Researcher: Which surface of the target, a DUF7768 domain-containing protein, does this nanobody cover?

Target: MKIVLIAGPYYSGGDPEKIEYNIRHAEKYAIALANRNIGFFCPHLHTSHFEAKANASEEFYKELDMVIYDRACDGVVLIPGWENSSGARNEERRATERGIPKFFPKSPDDEECLAEIEHWAKK

Starting nanobody: QLQLVESGGGLVQAGGSMRLSCAASGFISYYTLGWHRQAPGKQRELVAKIARGLANYDDSVKGRFTISRDNTKNTVYLQMNSLKVEDTAVYYCAAYFSRFFDSHDYWGQGTQVTVSS

Modeller: A patch of loops and helices. CDR1 lies around target Y11 and P16, CDR2 beside N55, and CDR3 reaches toward H44 and D65. Numbering is sequential along each chain, with no antibody scheme. All structures and binding outcomes here are computed rather than measured.

Researcher: How does the binder substitution R52->N affect recognition?

Modeller: R52 lies along target residues A52 to N55, hydrogen-bonding to N55 and the K53 and A54 backbones. Predicted recognition suffers. No reliable pose emerges; asparagine may be too short to span that stretch.

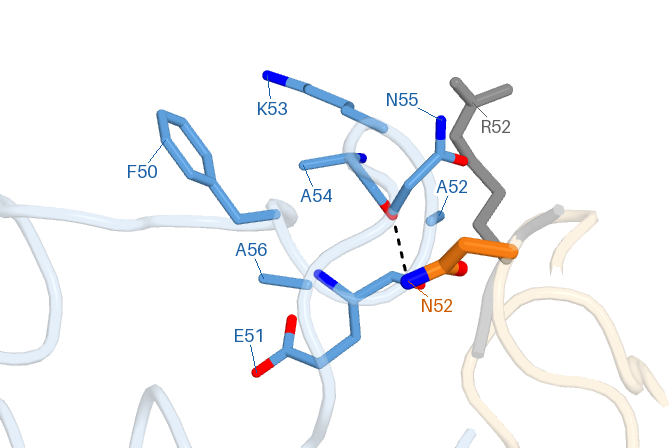
R52->N near target K53, A54 and N55, with the old side chain gray, the new one orange and target residues blue. Dashes in these pictures mark polar contacts in a single prediction; the discussion ignores those that don't recur across predictions.

Researcher: Does F100->M help, hurt or do neither?

Modeller: In CDR3, F100 touches target Y10, P43, H44 and D65. The change is predicted to help, making this variant the incumbent, the best so far and the base for further substitutions. M100 meets target L5, D65, M66, Y69 and E91, and its flexibility probably suits that partly hydrophobic patch.

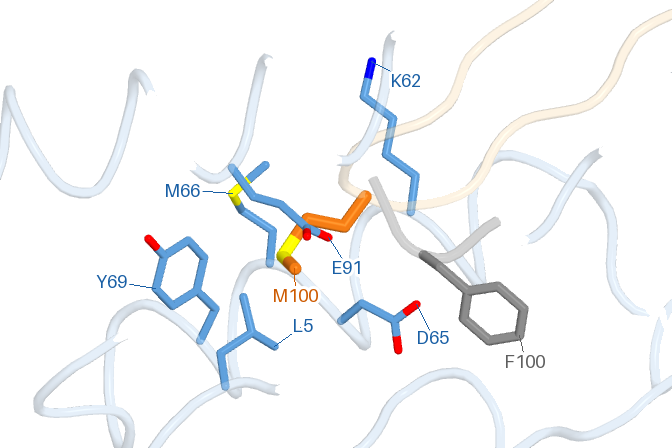
F100->M near target L5, M66 and Y69, with the old binder laid onto the new pose.

Researcher: Summarise the consequence of R99->A with Y106->N.

Modeller: R99 forms a salt bridge with target E51 and hydrogen bonds with Y10 and T47, while binder Y106 bonds to target Y11. Predicted binding is greatly reduced, with no dependable pose. Either CDR3 loss could be responsible.

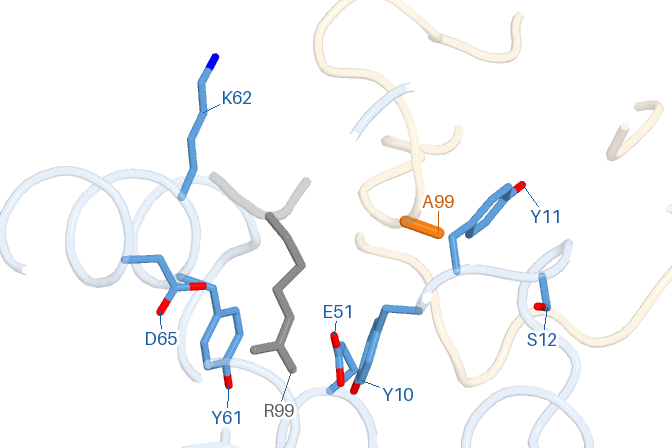
R99->A near target Y10 and E51, with the variant laid onto the earlier pose.

Researcher: What does R99->V alone do to recognition?

Modeller: Besides making those polar links, R99 rests against target Y10 and Y61. Modelled recognition suffers badly, and the placement is uncertain. Valine presumably lacks the reach and charge this site favors.

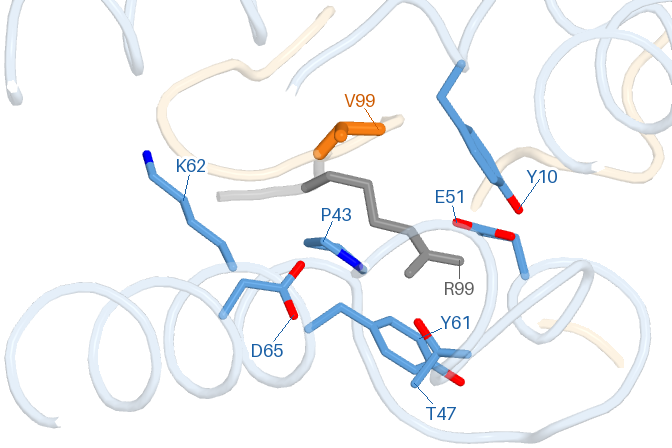
R99->V near target Y10, T47, E51 and Y61.

Researcher: How would you rate Y30->L with A51->Q?

Modeller: Y30 in CDR1 touches target P16, I19, E51 and A52 and hydrogen-bonds to H49; A51 in CDR2 touches target N55. The pair hurts severely in the prediction, leaving no trustworthy pose. Leucine cannot make that bond and glutamine may crowd the loop, but their effects cannot be separated.

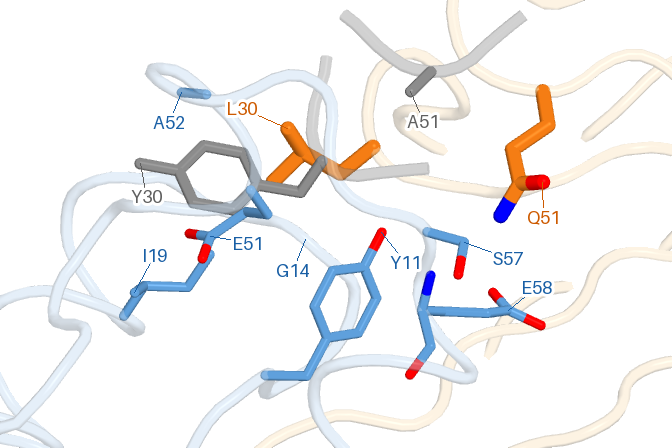
Y30->L and A51->Q with target I19, E51, A52 and S57.

Researcher: What follows for binding from Y30->E with F101->H?

Modeller: That replaces the same tyrosine, plus a CDR3 ring lying against target M66, Y69, N90, E91 and R94. Expected binding falls steeply, and no clear arrangement emerges. Glutamate might repel target E51, or histidine might weaken hydrophobic packing.

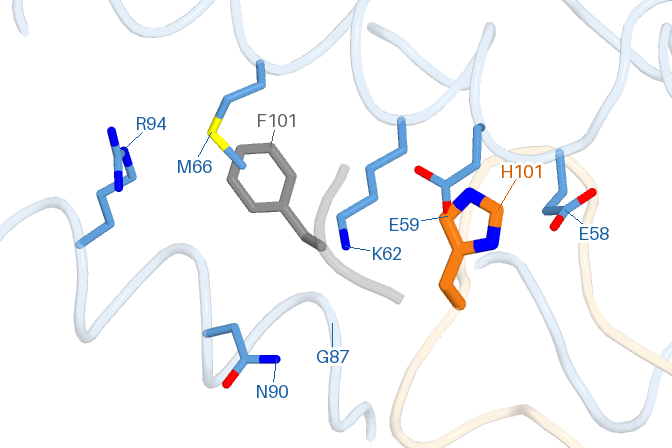
F101->H near target M66, N90 and R94, with the variant laid onto the earlier pose.

Researcher: Help me understand how F97->V with S98->D affects recognition.

Modeller: In CDR3, F97 contacts target Y10, Y11 and E51, and S98 contacts target E58 and K62. Predicted recognition suffers greatly. Without a credible pose, lost aromatic packing and repulsion from E58 are only possibilities.

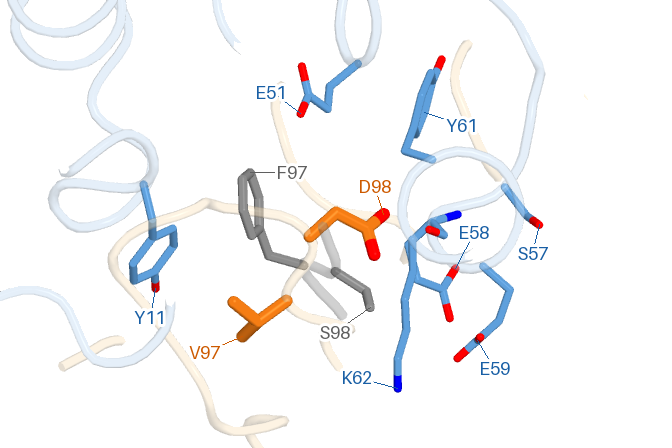
F97->V and S98->D near target Y11, E58 and K62, with the variant laid onto the earlier pose.

Researcher: Rate G53->T: helpful, harmful or neutral?

Modeller: G53 in CDR2 makes a backbone hydrogen bond to target N55. The substitution helps greatly in the model and joins M100 in the incumbent. Threonine keeps that bond and adds one through its hydroxyl, while the backbones of binder R52 and L54 also engage N55. This network probably outweighs losses elsewhere, including binder T32's bond to target E58.

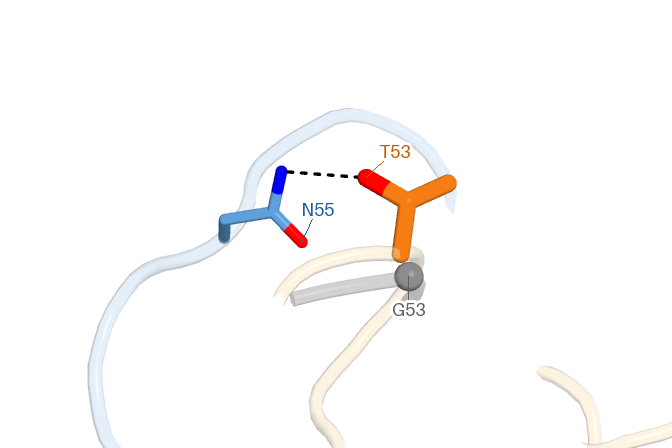
G53->T beside target N55.

Researcher: Sum up binding for F27->Y.

Modeller: F27 in CDR1 rests on target D15 and P16. Predicted binding is essentially unaltered, so the incumbent keeps F27. Tyrosine touches the same residues, suggesting its hydroxyl adds little.

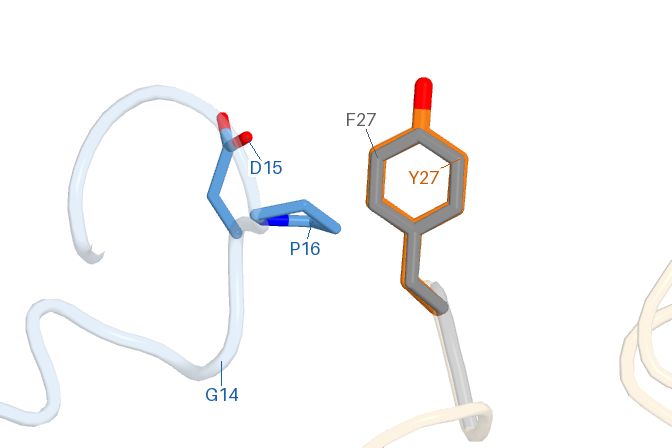
F27->Y near target G14, D15 and P16.

Researcher: How does recognition respond to R99->Y?

Modeller: The incumbent's arginine still engages target Y10, T47, E51 and Y61. Computed recognition suffers heavily, with no convincing pose. A rigid, neutral ring probably cannot reproduce that polar network.

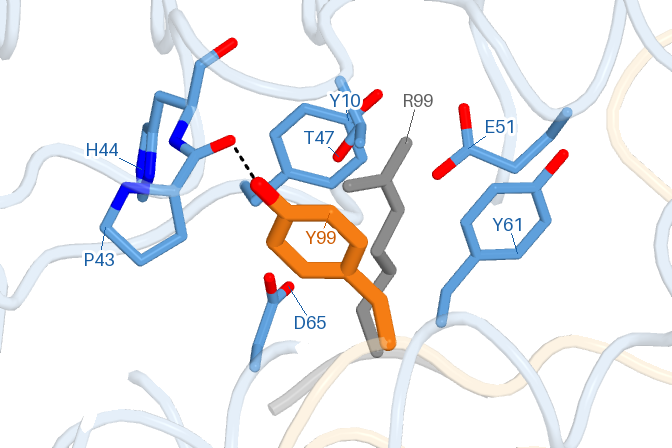
R99->Y near target Y10, T47, E51 and Y61.

Researcher: Does R99->G, removing that same side chain entirely, help or hurt?

Modeller: It is predicted to hurt, though less than tyrosine. Glycine only grazes target K62, and binder Y106 loses its bond to target Y11. An empty space may be easier to tolerate than an ill-fitting side chain.

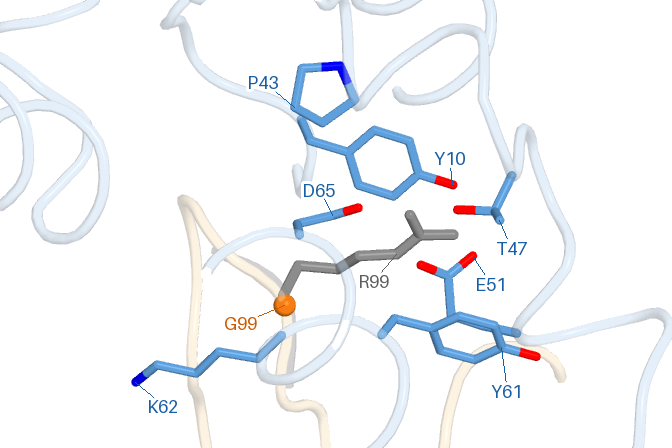
R99->G near target Y10, E51 and K62.

Researcher: What is the binding consequence of Y30->R?

Modeller: Y30 sits among target P16, I19, E51 and A52, bonded to H49. Predicted binding is reduced. Arginine keeps those contacts, reaches target G14 and adds a salt bridge to E51, so the contacts do not explain the decline.

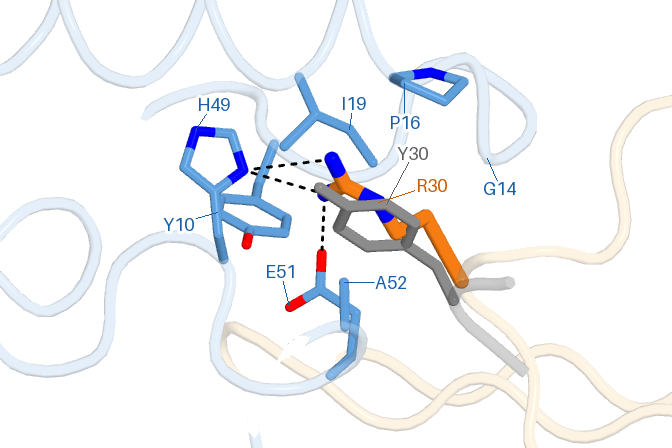
Y30->R near target P16, I19, H49 and E51.

Researcher: And the effect of R52->D on recognition?

Modeller: R52 now leans on target A52 and K53, bonding to the K53 backbone and, through its own backbone, to N55. Modelled recognition suffers sharply, and the pose is unresolved. Like asparagine, aspartate may lack reach, and its negative charge could add a penalty.

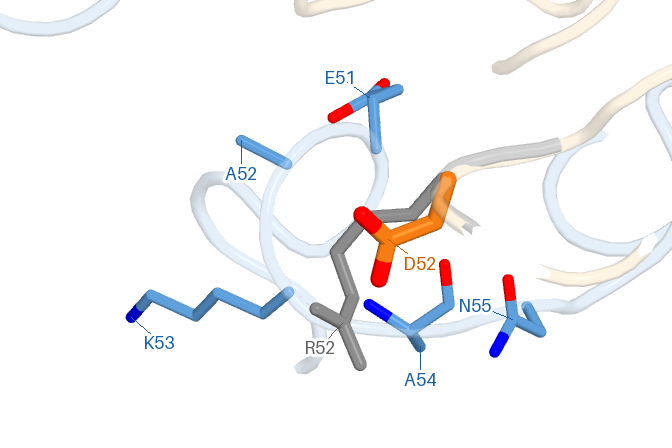
R52->D near target A52, K53 and N55, with the variant laid onto the earlier pose.

Researcher: How do you rate T53->L?

Modeller: T53 holds target N55 through both backbone and side chain. The substitution is expected to hurt badly. Leucine keeps only the backbone bond, and binder R52 and L54 lose theirs to N55. The small hydroxyl-bearing side chain seems to help organise this loop.

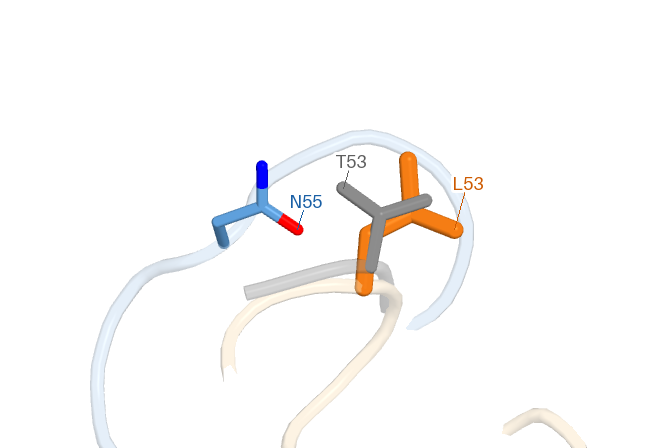
T53->L beside target N55.

Researcher: Summarise what D102->K means for binding.

Modeller: D102 in CDR3 hydrogen-bonds to the backbones of target Y10 and Y11. Computed binding is much reduced. Lysine lies against target S86 instead, and binder M100 loses contact with target L5, D65 and M66. Aspartate likely anchors the loop by accepting hydrogen bonds, which lysine's charged side chain cannot do.

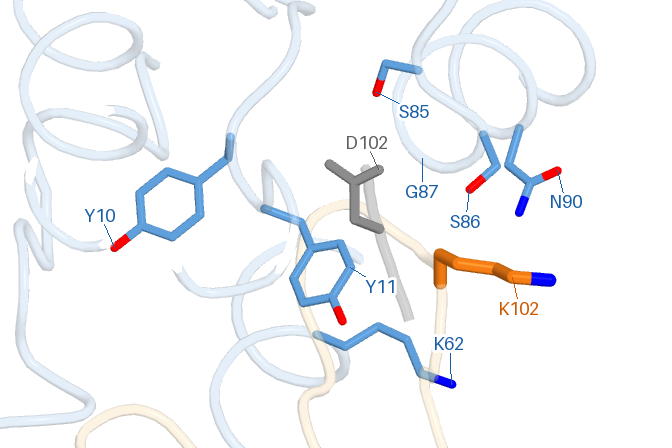
D102->K near target Y10, Y11 and S86.

Researcher: What happens to recognition with F101->I?

Modeller: In this incumbent, F101 nestles among target L5, A7, G8, P43, H44, G87, A88 and E91. Predicted recognition suffers severely. Isoleucine retains backbone bonds to target S85 and G87 and adds one to A88, but packs only against Y10 and H44. It probably leaves the pocket underfilled.

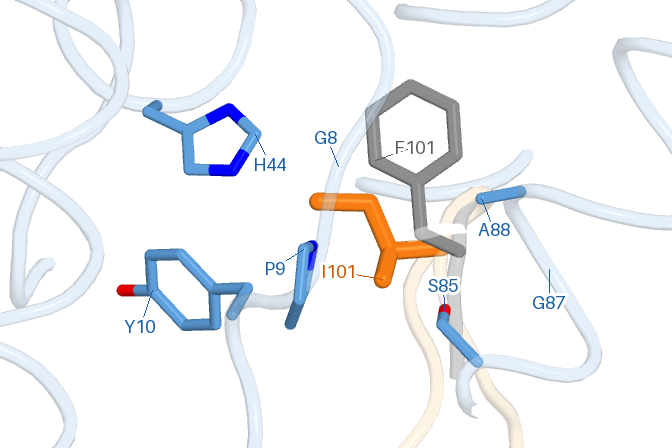
F101->I near target Y10, H44, G87 and A88.

Researcher: Is S103->G helpful, harmful or neutral?

Modeller: S103 in CDR3 merely brushes target K62. The change hurts greatly in the model. Glycine makes no lasting contact, binder M100 and F101 both lose target L5, and F101 also loses A7. Extra backbone flexibility may unseat these neighbours.

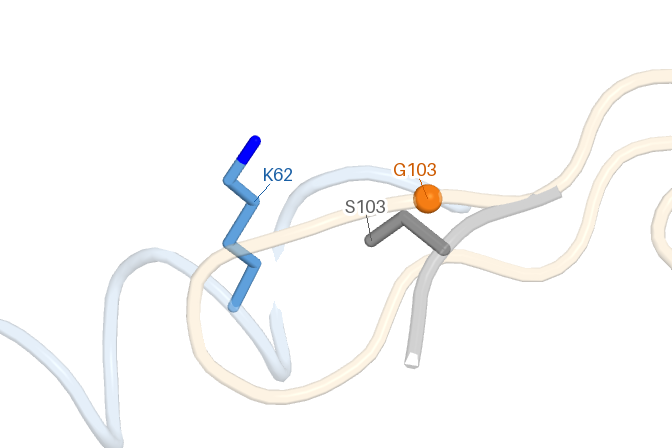
S103->G beside target K62.

Researcher: Sum up the consequence of S29->R with Y31->H.

Modeller: In CDR1, S29 skims target P16, E51 and A52, while Y31 rests against and hydrogen-bonds to target Y11. Predicted binding is enhanced, and this variant becomes the incumbent. R29 settles against target A52, H31 preserves the Y11 interactions, and binder F27 gains target G14. Broader packing may explain the gain, though neither substitution can be credited alone.

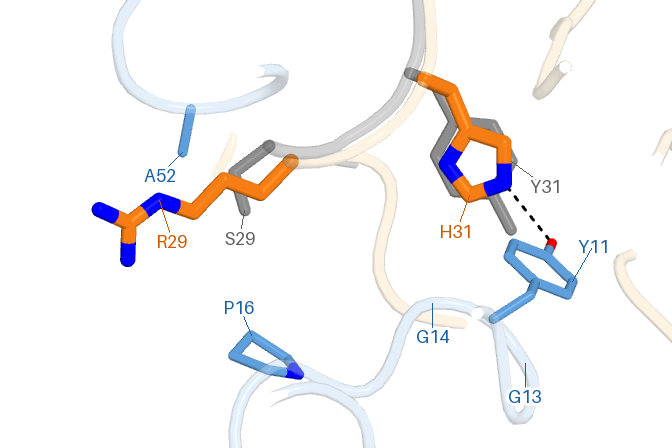
S29->R and Y31->H with target Y11, G14 and A52.

Researcher: Which design ranks best overall?

Modeller: The one carrying S29->R, Y31->H, G53->T and F100->M. Its predicted binding is far better than the start's, and its interface is modelled with confidence.

Its sequence: QLQLVESGGGLVQAGGSMRLSCAASGFIRYHTLGWHRQAPGKQRELVAKIARTLANYDDSVKGRFTISRDNTKNTVYLQMNSLKVEDTAVYYCAAYFSRMFDSHDYWGQGTQVTVSS

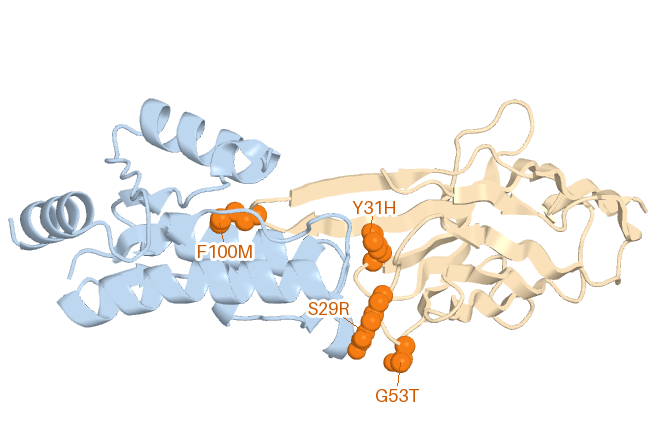
The whole final complex, target pale blue and binder pale orange, with side chains that differ from the start as orange spheres.

Researcher: What does this target want from a binder?

Modeller: In CDR3, the predictions favor arginine at 99 for target E51, Y10 and T47, then flexible, hydrophobic M100 and aromatic F101 near target L5. Binder D102 and S103 appear to hold that loop in place. In CDR2, they favor long R52 along target K53 and a small hydroxyl-bearing residue, T53, at target N55. In CDR1, they favor Y30 against target H49, with R29 and H31 as a pair, while position 27 accepts phenylalanine or tyrosine.

They argue against replacing R99, shortening R52, or placing leucine at 53, isoleucine at 101, lysine at 102 or glycine at 103. Even an added salt bridge, as with arginine at 30, need not improve predicted binding.